The target is a helix-turn-helix transcriptional regulator from Cyanophyceae.

Target sequence: MSNDVPQSKESPLKRRREELGLTQRDIGLALGKTDQTISNWETGIYEPKMTPREFKKLCKVLQWSLEDIPEDFGPPAFSKA

Starting antibody Fv, with its heavy chain (HC) and light chain (LC) each numbered sequentially: VH: QVQLQQSGSEMARPGASVKLPCKASGDSSTFAYIHWVKQRHGHGPEWIGNIITSIEYINYAEKFKNKVTLTVDRSSRTVYMHLSRLTSEDSAVYYCTRLGGGIGKGYWGQGTSLTVSS VL: DILMTQTPLSLPVSLGDQASISCRSSQNLLDNNDDTLLEWYLQRPGQSPKLLIYKASNRASGVPDRFSGSGSGTDFTLKISRVEAEDLGIYYCFQGFDYPRTFGGGTKLEIK

Modelled complex:
Amino acid sequence: MSNDVPQSKESPLKRRREELGLTQRDIGLALGKTDQTISNWETGIYEPKMTPREFKKLCKVLQWSLEDIPEDFGPPAFSKA
Amino acid sequence: QVQLQQSGSEMARPGASVKLPCKASGDSSTFAYIHWVKQRHGHGPEWIGNIITSIEYINYAEKFKNKVTLTVDRSSRTVYMHLSRLTSEDSAVYYCTRLGGGIGKGYWGQGTSLTVSS
Amino acid sequence: DILMTQTPLSLPVSLGDQASISCRSSQNLLDNNDDTLLEWYLQRPGQSPKLLIYKASNRASGVPDRFSGSGSGTDFTLKISRVEAEDLGIYYCFQGFDYPRTFGGGTKLEIK
Repeated sequence: MSNDVPQSKESPLKRRREELGLTQRDIGLALGKTDQTISNWETGIYEPKMTPREFKKLCKVLQWSLEDIPEDFGPPAFSKA
Repeated sequence: QVQLQQSGSEMARPGASVKLPCKASGDSSTFAYIHWVKQRHGHGPEWIGNIITSIEYINYAEKFKNKVTLTVDRSSRTVYMHLSRLTSEDSAVYYCTRLGGGIGKGYWGQGTSLTVSS
Repeated sequence: DILMTQTPLSLPVSLGDQASISCRSSQNLLDNNDDTLLEWYLQRPGQSPKLLIYKASNRASGVPDRFSGSGSGTDFTLKISRVEAEDLGIYYCFQGFDYPRTFGGGTKLEIK
């Protein structure tokens, strides 16, 4: 397994929402964001920006405690090859 | 073990209301996002709506928004579907389901058969 | 609403035959990460639907490899390489792309 390190090479946001059965559009509607915004967070194209209210809602939806929140929502910046 | 438990059958009179439970067991992901589906005898499934249980965010199909109310009791890990002003057209099997969501965990309850008759 | 059109409505087969079921969506089901939000379900008589395929081509856990899904965009196919008795029932395609979620009208796989 190349960068078969057990770590996922995919977005932690994508992994978690799929674990819970949520689509990009489901999260977007819940936060008042577009599915493209969620996609941009998942690909790492944009740093997520949101109000505290929106962030609290996101954490509730994803069932994240403070310790669960990934530093980046997109794919890891440094992956082994 | 079955991850979504429903009642087997329910009977009601026209004009009444009924409350159909869907109890989740297993890990928290099973309970996070619950969909409801109606299937009349001899017909295909119809999506009714869903609920994100942690924030009680609900979407209804337009056809059902004045018929159905979804609620959740998080302590018992149970979602309820409330059907109001029942008619014979509400007689159907009602499923709660997780649907797939991208990793192949499309669990379905066994369905509740609702009969509305005089 | 995304219309999901299945053909054929009824597919008579003999056991051991290959079967092919088509589903066409009125809109593209590809999300912005290139995942196709199309699922296939089998409903055996008297049972709840059971997930067979998710993301158009991935078999769900426990689904035999004789089932395969393919397609992209708006045209999707479910194939069964060798039909067995437990495969009989009604097949539904389903889109999770947009609200409301919608199912196809069904294809009944039955013995000739």

All the structures and outcomes below are predictions from a model, and none has been checked by experiment.

What happens when a candidate combines HC N59F in CDR-H2, LC N33S in CDR-L1 and LC R101W in CDR-L3? It ranks worse than the starting design. HC F59 gains contact with target L29, but LC W101 gives up the arginine's salt bridge to target D26. LC S33 keeps a hydrogen bond to target Q24 while losing those to S39 and E42, and HC hydrogen bonds to target Q63 and the L29 backbone also disappear. The polar losses probably outweigh the new packing, though no single replacement can be blamed.

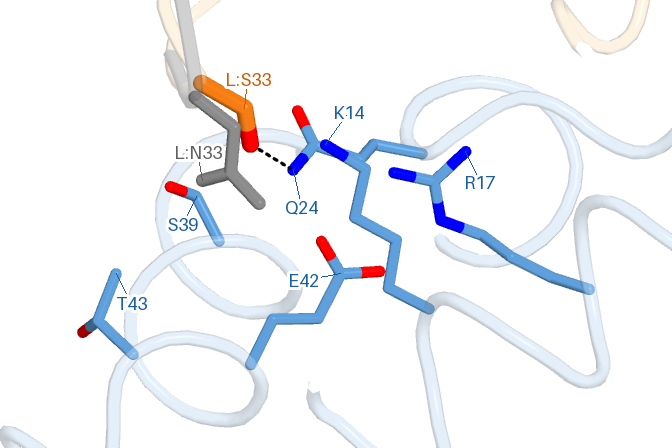
LC N33S is shown with the old side chain in gray, the new one in orange, and target residues including Q24, S39 and E42 in blue. Only one of the repeated predictions is pictured each time, with dashes for its possible hydrogen bonds; the text follows the consensus of the predictions, so the two can differ.

How does LC N33Q fare, keeping the amide but lengthening it by one carbon? It ranks about level with the start and is not kept. Glutamine still hydrogen-bonds to target S39, though no longer to Q24 or E42, and the neighboring LC N32 stops resting against target Q36. The asparagine's full network appears to be dispensable.

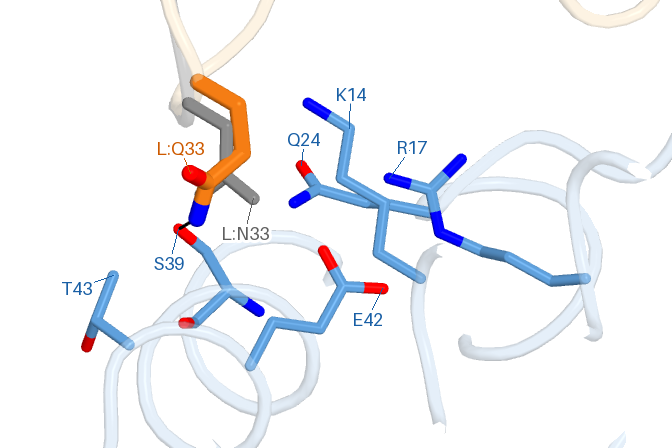
LC N33Q is shown among target residues including Q24, S39 and E42.

What does an added hydroxyl do in CDR-L3, through LC F97Y? The calculation has no real preference, so the start remains the running best. Phenylalanine lies against target R25, whereas tyrosine only grazes it in this candidate. That difference seems to matter little.

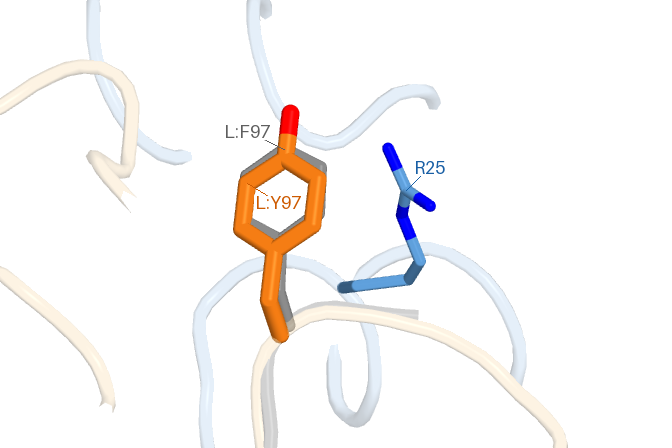
LC F97Y is shown beside target R25.

How does the calculation respond to HC I52W in CDR-H2? It strongly disfavors the replacement. Isoleucine sits against the hydrophobic target residues L22 and V61. Tryptophan retains these and also reaches target D26 and A30, while LC N32 loses its packing with target Q36. A plausible reading is that the large ring crowds a site suited to a smaller aliphatic group. Touching more of the target need not mean fitting it better.

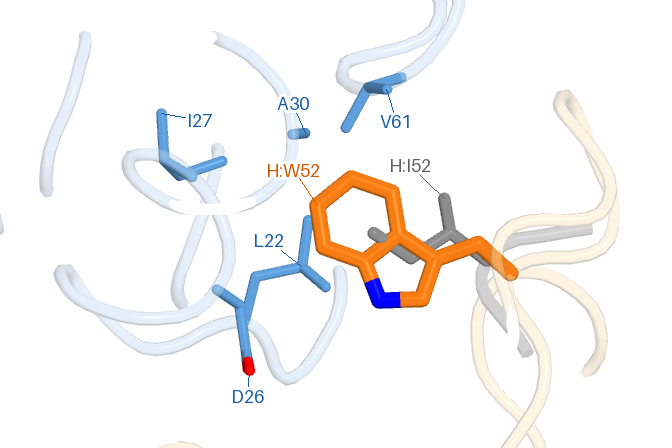
HC I52W is shown with target L22, D26, I27, A30 and V61.

And if a small polar residue in CDR-H1 becomes aromatic, as in HC S29F? This candidate underperforms in silico. Both side chains contact target L20, so the ring finds no new partner. HC S54 and HC R98 gain contacts elsewhere, but HC A32, Y33 and I52 lose their packing with target L20, G21 and L22, respectively. The added bulk may unsettle the fit along this stretch.

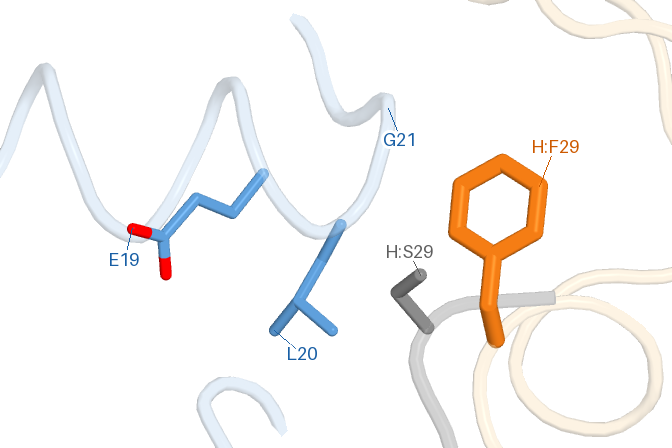
HC S29F is shown near target E19, L20 and G21.

What follows from removing a CDR-L1 side chain with LC L37G? The design ranks far worse. Leucine rests against T23 in a target loop, glycine makes no lasting contact, and the packing between LC N32 and target Q36 goes too. So large a penalty suggests that leucine may also support its own loop, which glycine would leave more flexible.

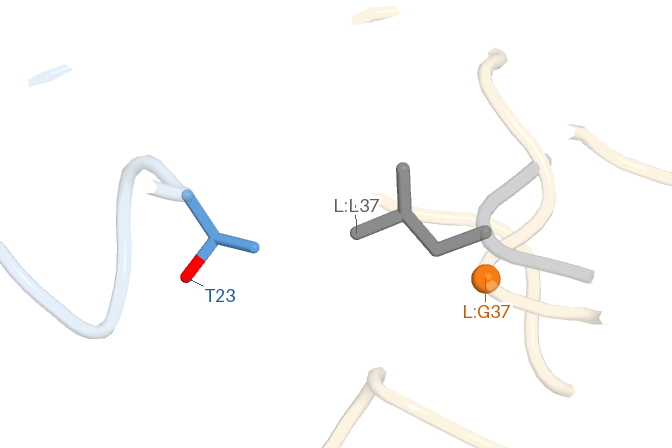
LC L37G is shown next to target T23.

What about trimming a CDR-L3 side chain with LC Y99A? The ranking is essentially unchanged, and the replacement is not adopted. Tyrosine hydrogen-bonds to target D26 and leans on target L29, while alanine does neither. The contacts do not explain why this loss is tolerated.

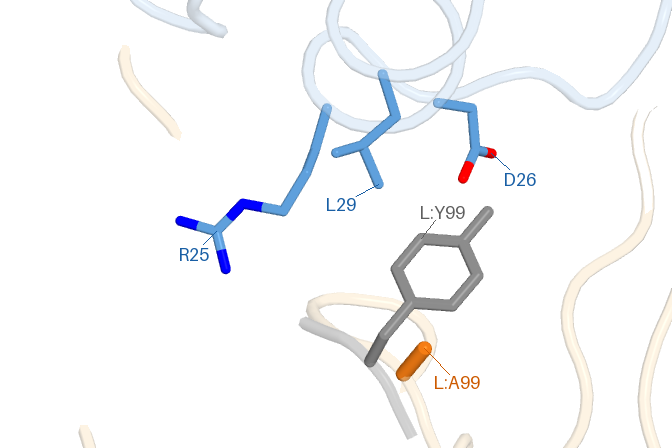
LC Y99A is shown with target R25, D26 and L29.

Where does a candidate land with HC T30V in CDR-H1, HC Y57F in CDR-H2 and LC F97Y together? It outperforms the start in silico and becomes the running best, carrying all three replacements forward. HC position 30 has no stable target contact before or after. HC F57 loses the hydrogen bond to the target L29 backbone but stays against L29 and A30, a nonpolar patch that should suit a plain ring. LC Y97 maintains contact with target R25, and HC S54 gains packing with target K60. Since LC F97Y was neutral alone, the HC replacements or the combination may be responsible, but their shares cannot be separated.

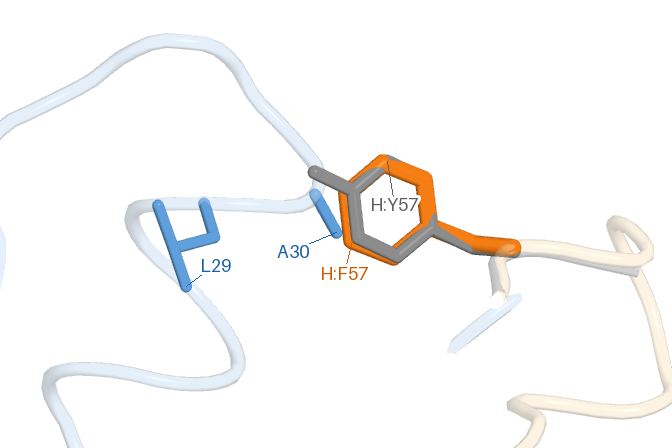
HC Y57F is shown beside target L29 and A30.

How does HC S29F behave on this new background? It is computed to be unfavorable again. Serine now only brushes target E19 and L20, and phenylalanine settles against L20. Despite added contacts from HC R98, HC I103 and LC N33, HC A32 and HC Y33 again lose their packing with target L20 and G21, and HC S28 loses its hydrogen bond to target Q63. The repetition supports the idea that a ring here displaces its neighbors.

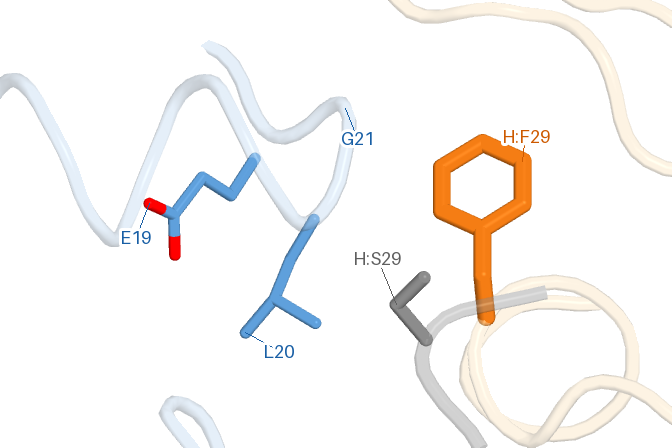
HC S29F is shown with target E19, L20 and G21.

What does LC N33Q do to the current running best? It leaves the ranking about where it was and is set aside. Glutamine bonds to both the side chain and backbone of target S39, giving up target Q24 and E42, and LC N32 again loses packing with target Q36. Either amide arrangement seems acceptable.

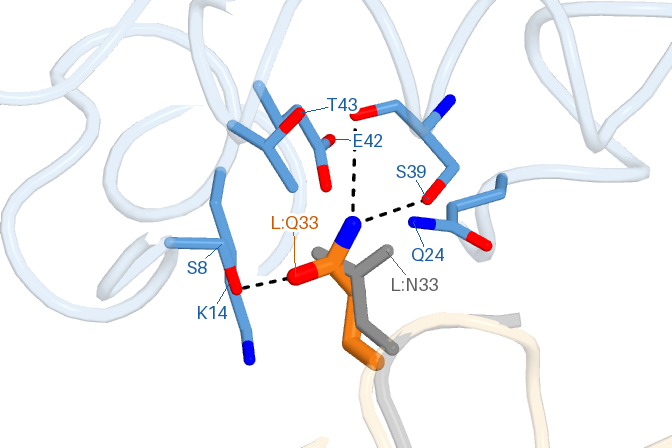
LC N33Q is shown with target residues including S8, Q24, S39 and E42.

Suppose three side chains grow at once, with HC S54F and HC N59Y in CDR-H2 and HC G101R in CDR-H3: what then? The candidate is disfavored by the calculation. HC F54 meets target Q63 but surrenders serine's packing with target K60 and its hydrogen bond to that backbone. HC Y59 gains contact with target L29, while HC R101 finds no steady partner where glycine skimmed target E18 and G21. Among other shifts, HC Y33 trades its G21 packing and D26 hydrogen bond on the target for contacts with V61. The bulk may rearrange the interface, but no replacement is isolated as the cause.

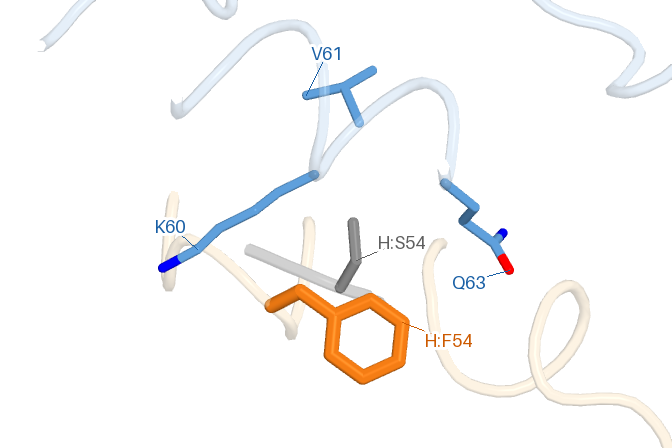
HC S54F is shown near target K60, V61 and Q63.

What is the effect of exchanging a ring for a charged chain with HC F57R? It ranks worse than the running best. Arginine still lies against target L29 and A30, but it forms no salt bridge, and LC Y97 loses its packing with target R25. An unpaired charge probably suits this nonpolar patch less well than phenylalanine does.

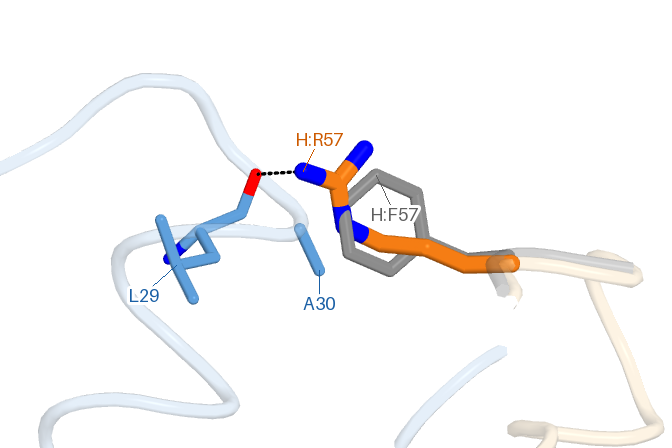
HC F57R is shown with target L29 and A30.

What if HC F57Y and LC Y97F restore the starting residues while LC D31N removes a charge from CDR-L1? The combination underperforms in silico. HC Y57 recovers its hydrogen bond to the target L29 backbone, LC F97 makes only slight contact with target R25, and LC position 31 remains marginally in touch with target Q24. The result fits a preference for HC F57 with LC Y97, although LC D31N could also account for it.

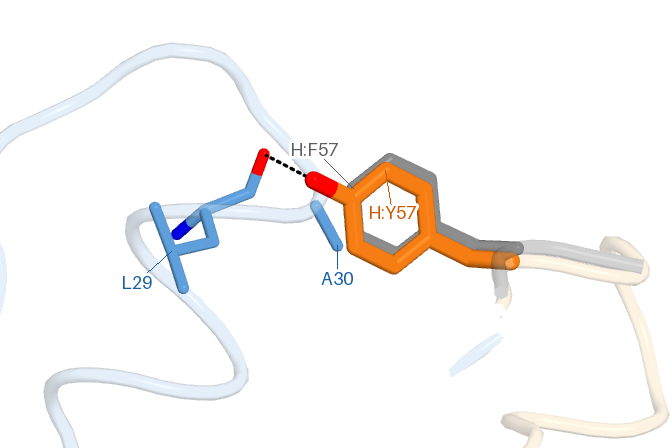
HC F57Y is shown next to target L29 and A30.

How does an aliphatic side chain compare with an aromatic one in HC Y33L, in CDR-H1? Leucine is favored by the calculation and joins the running best. Tyrosine contacts target G21, L22 and D26 and hydrogen-bonds to D26, whereas leucine keeps only the L22 contact. The contacts alone do not explain the gain. Perhaps leucine fits beside target L22 with less crowding, while target D26 still has polar partners in LC Y99 and LC R101.

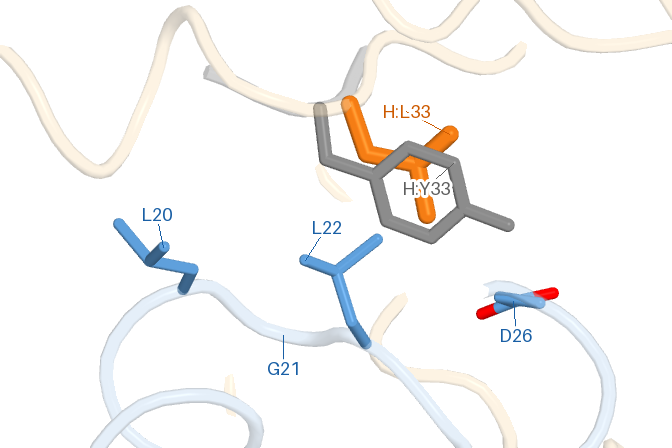
HC Y33L is shown with target L20, G21, L22 and D26.

With HC L33 in place, what comes of LC N33Q? It is computed to be roughly neutral, and asparagine stays. Once more, hydrogen bonds spread across target Q24, S39 and E42 give way to bonds with the S39 side chain and backbone. This tolerance holds on each background tried.

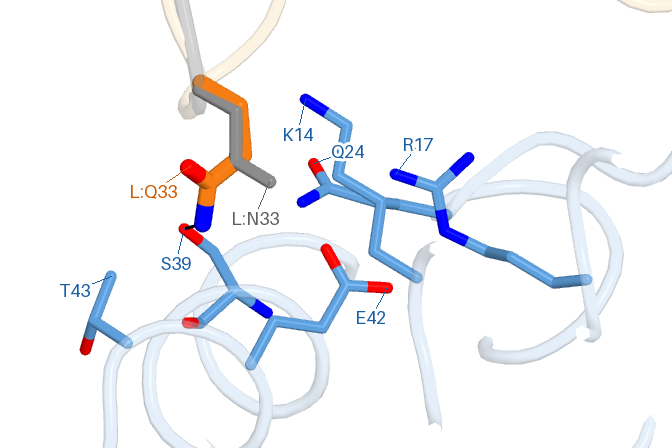
LC N33Q is shown near target residues including Q24, S39 and E42.

What does a more hydrophobic residue do in CDR-L1, with LC T36I? The candidate ranks about the same and is not carried forward. Neither threonine nor isoleucine holds a contact with the target. Both are beta-branched, so the exchange may leave the loop's shape largely intact.

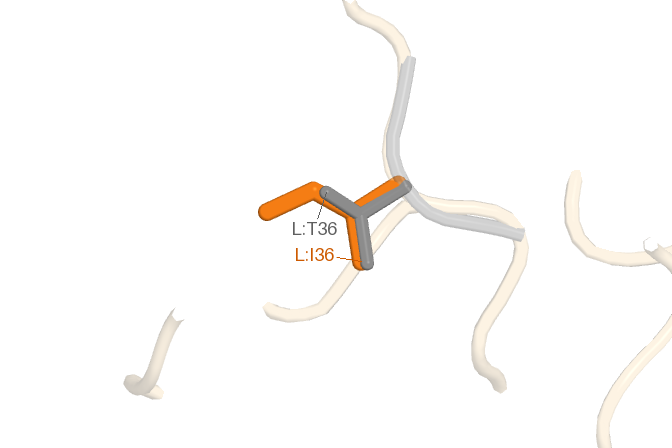
LC T36I is shown with no target residue close enough to be drawn.

And what happens when LC G96N adds a side chain in CDR-L3? It ranks better and becomes the running best. Asparagine, like glycine, only skims target T23, so direct contact offers little explanation. The visible gain lies elsewhere, in a hydrogen bond from LC N33 to target S8. The replacement may act indirectly by adjusting how the LC loops sit.

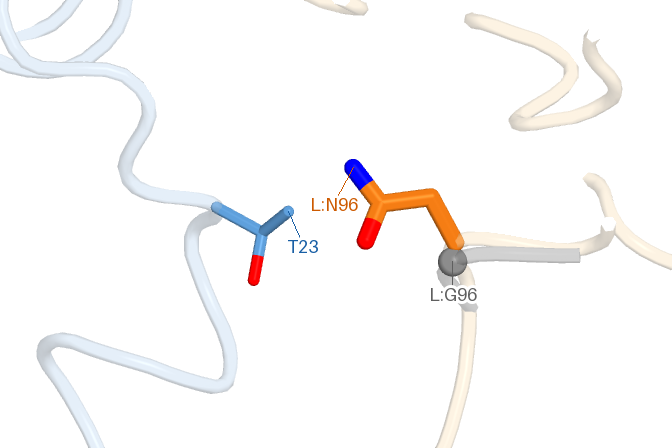
LC G96N is shown beside target T23.

This candidate is the best overall. It carries HC T30V, Y33L and Y57F with LC G96N and F97Y, ranks far better than the start, and has a confidently predicted interface.

Final sequence: VH: QVQLQQSGSEMARPGASVKLPCKASGDSSVFALIHWVKQRHGHGPEWIGNIITSIEFINYAEKFKNKVTLTVDRSSRTVYMHLSRLTSEDSAVYYCTRLGGGIGKGYWGQGTSLTVSS VL: DILMTQTPLSLPVSLGDQASISCRSSQNLLDNNDDTLLEWYLQRPGQSPKLLIYKASNRASGVPDRFSGSGSGTDFTLKISRVEAEDLGIYYCFQNYDYPRTFGGGTKLEIK

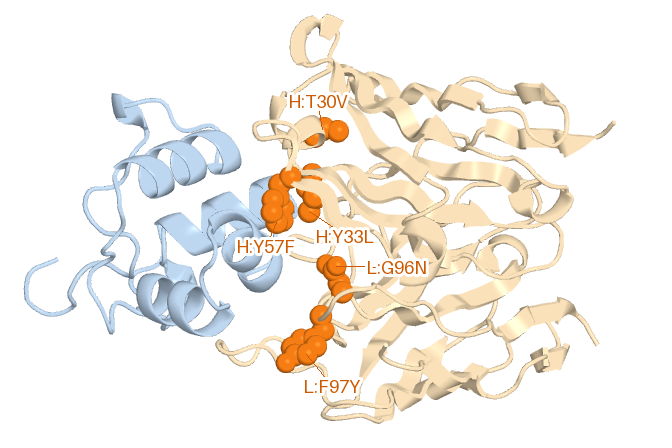
The final complex is shown with the target in pale blue, the binder in pale orange, and side chains that differ from the start as orange spheres.

So what does this target want from a binder? The predictions favor well-sized hydrophobic side chains on the HC: leucine at 33 against target L22, isoleucine at 52 against target L22 and V61, and probably phenylalanine at 57 against target L29 and A30. Beside them, the best design retains HC I55 against target K57, K60 and V61, with HC S54 and HC R98 bonding to the target backbone and HC S28 to target Q63.

On the LC, the favored design is more polar. LC D35, K55, D98 and R101 pair with the opposite charges of target K14, E18, R25 and D26, respectively, and LC Y97 lies along target R25. Either amide serves at LC 33, and asparagine is preferred to glycine at LC 96. Leucine is worth retaining at LC 37, where glycine is strongly disfavored, even though its contact with target T23 is not prominent in the final model.

The predictions argue against tryptophan at HC 52, phenylalanine at HC 29 and arginine at HC 57. With less certainty, they discourage putting large rings in place of HC S54 or LC R101. Overall, they favor side chains that match the size and polarity of their site over those that merely touch more of the target.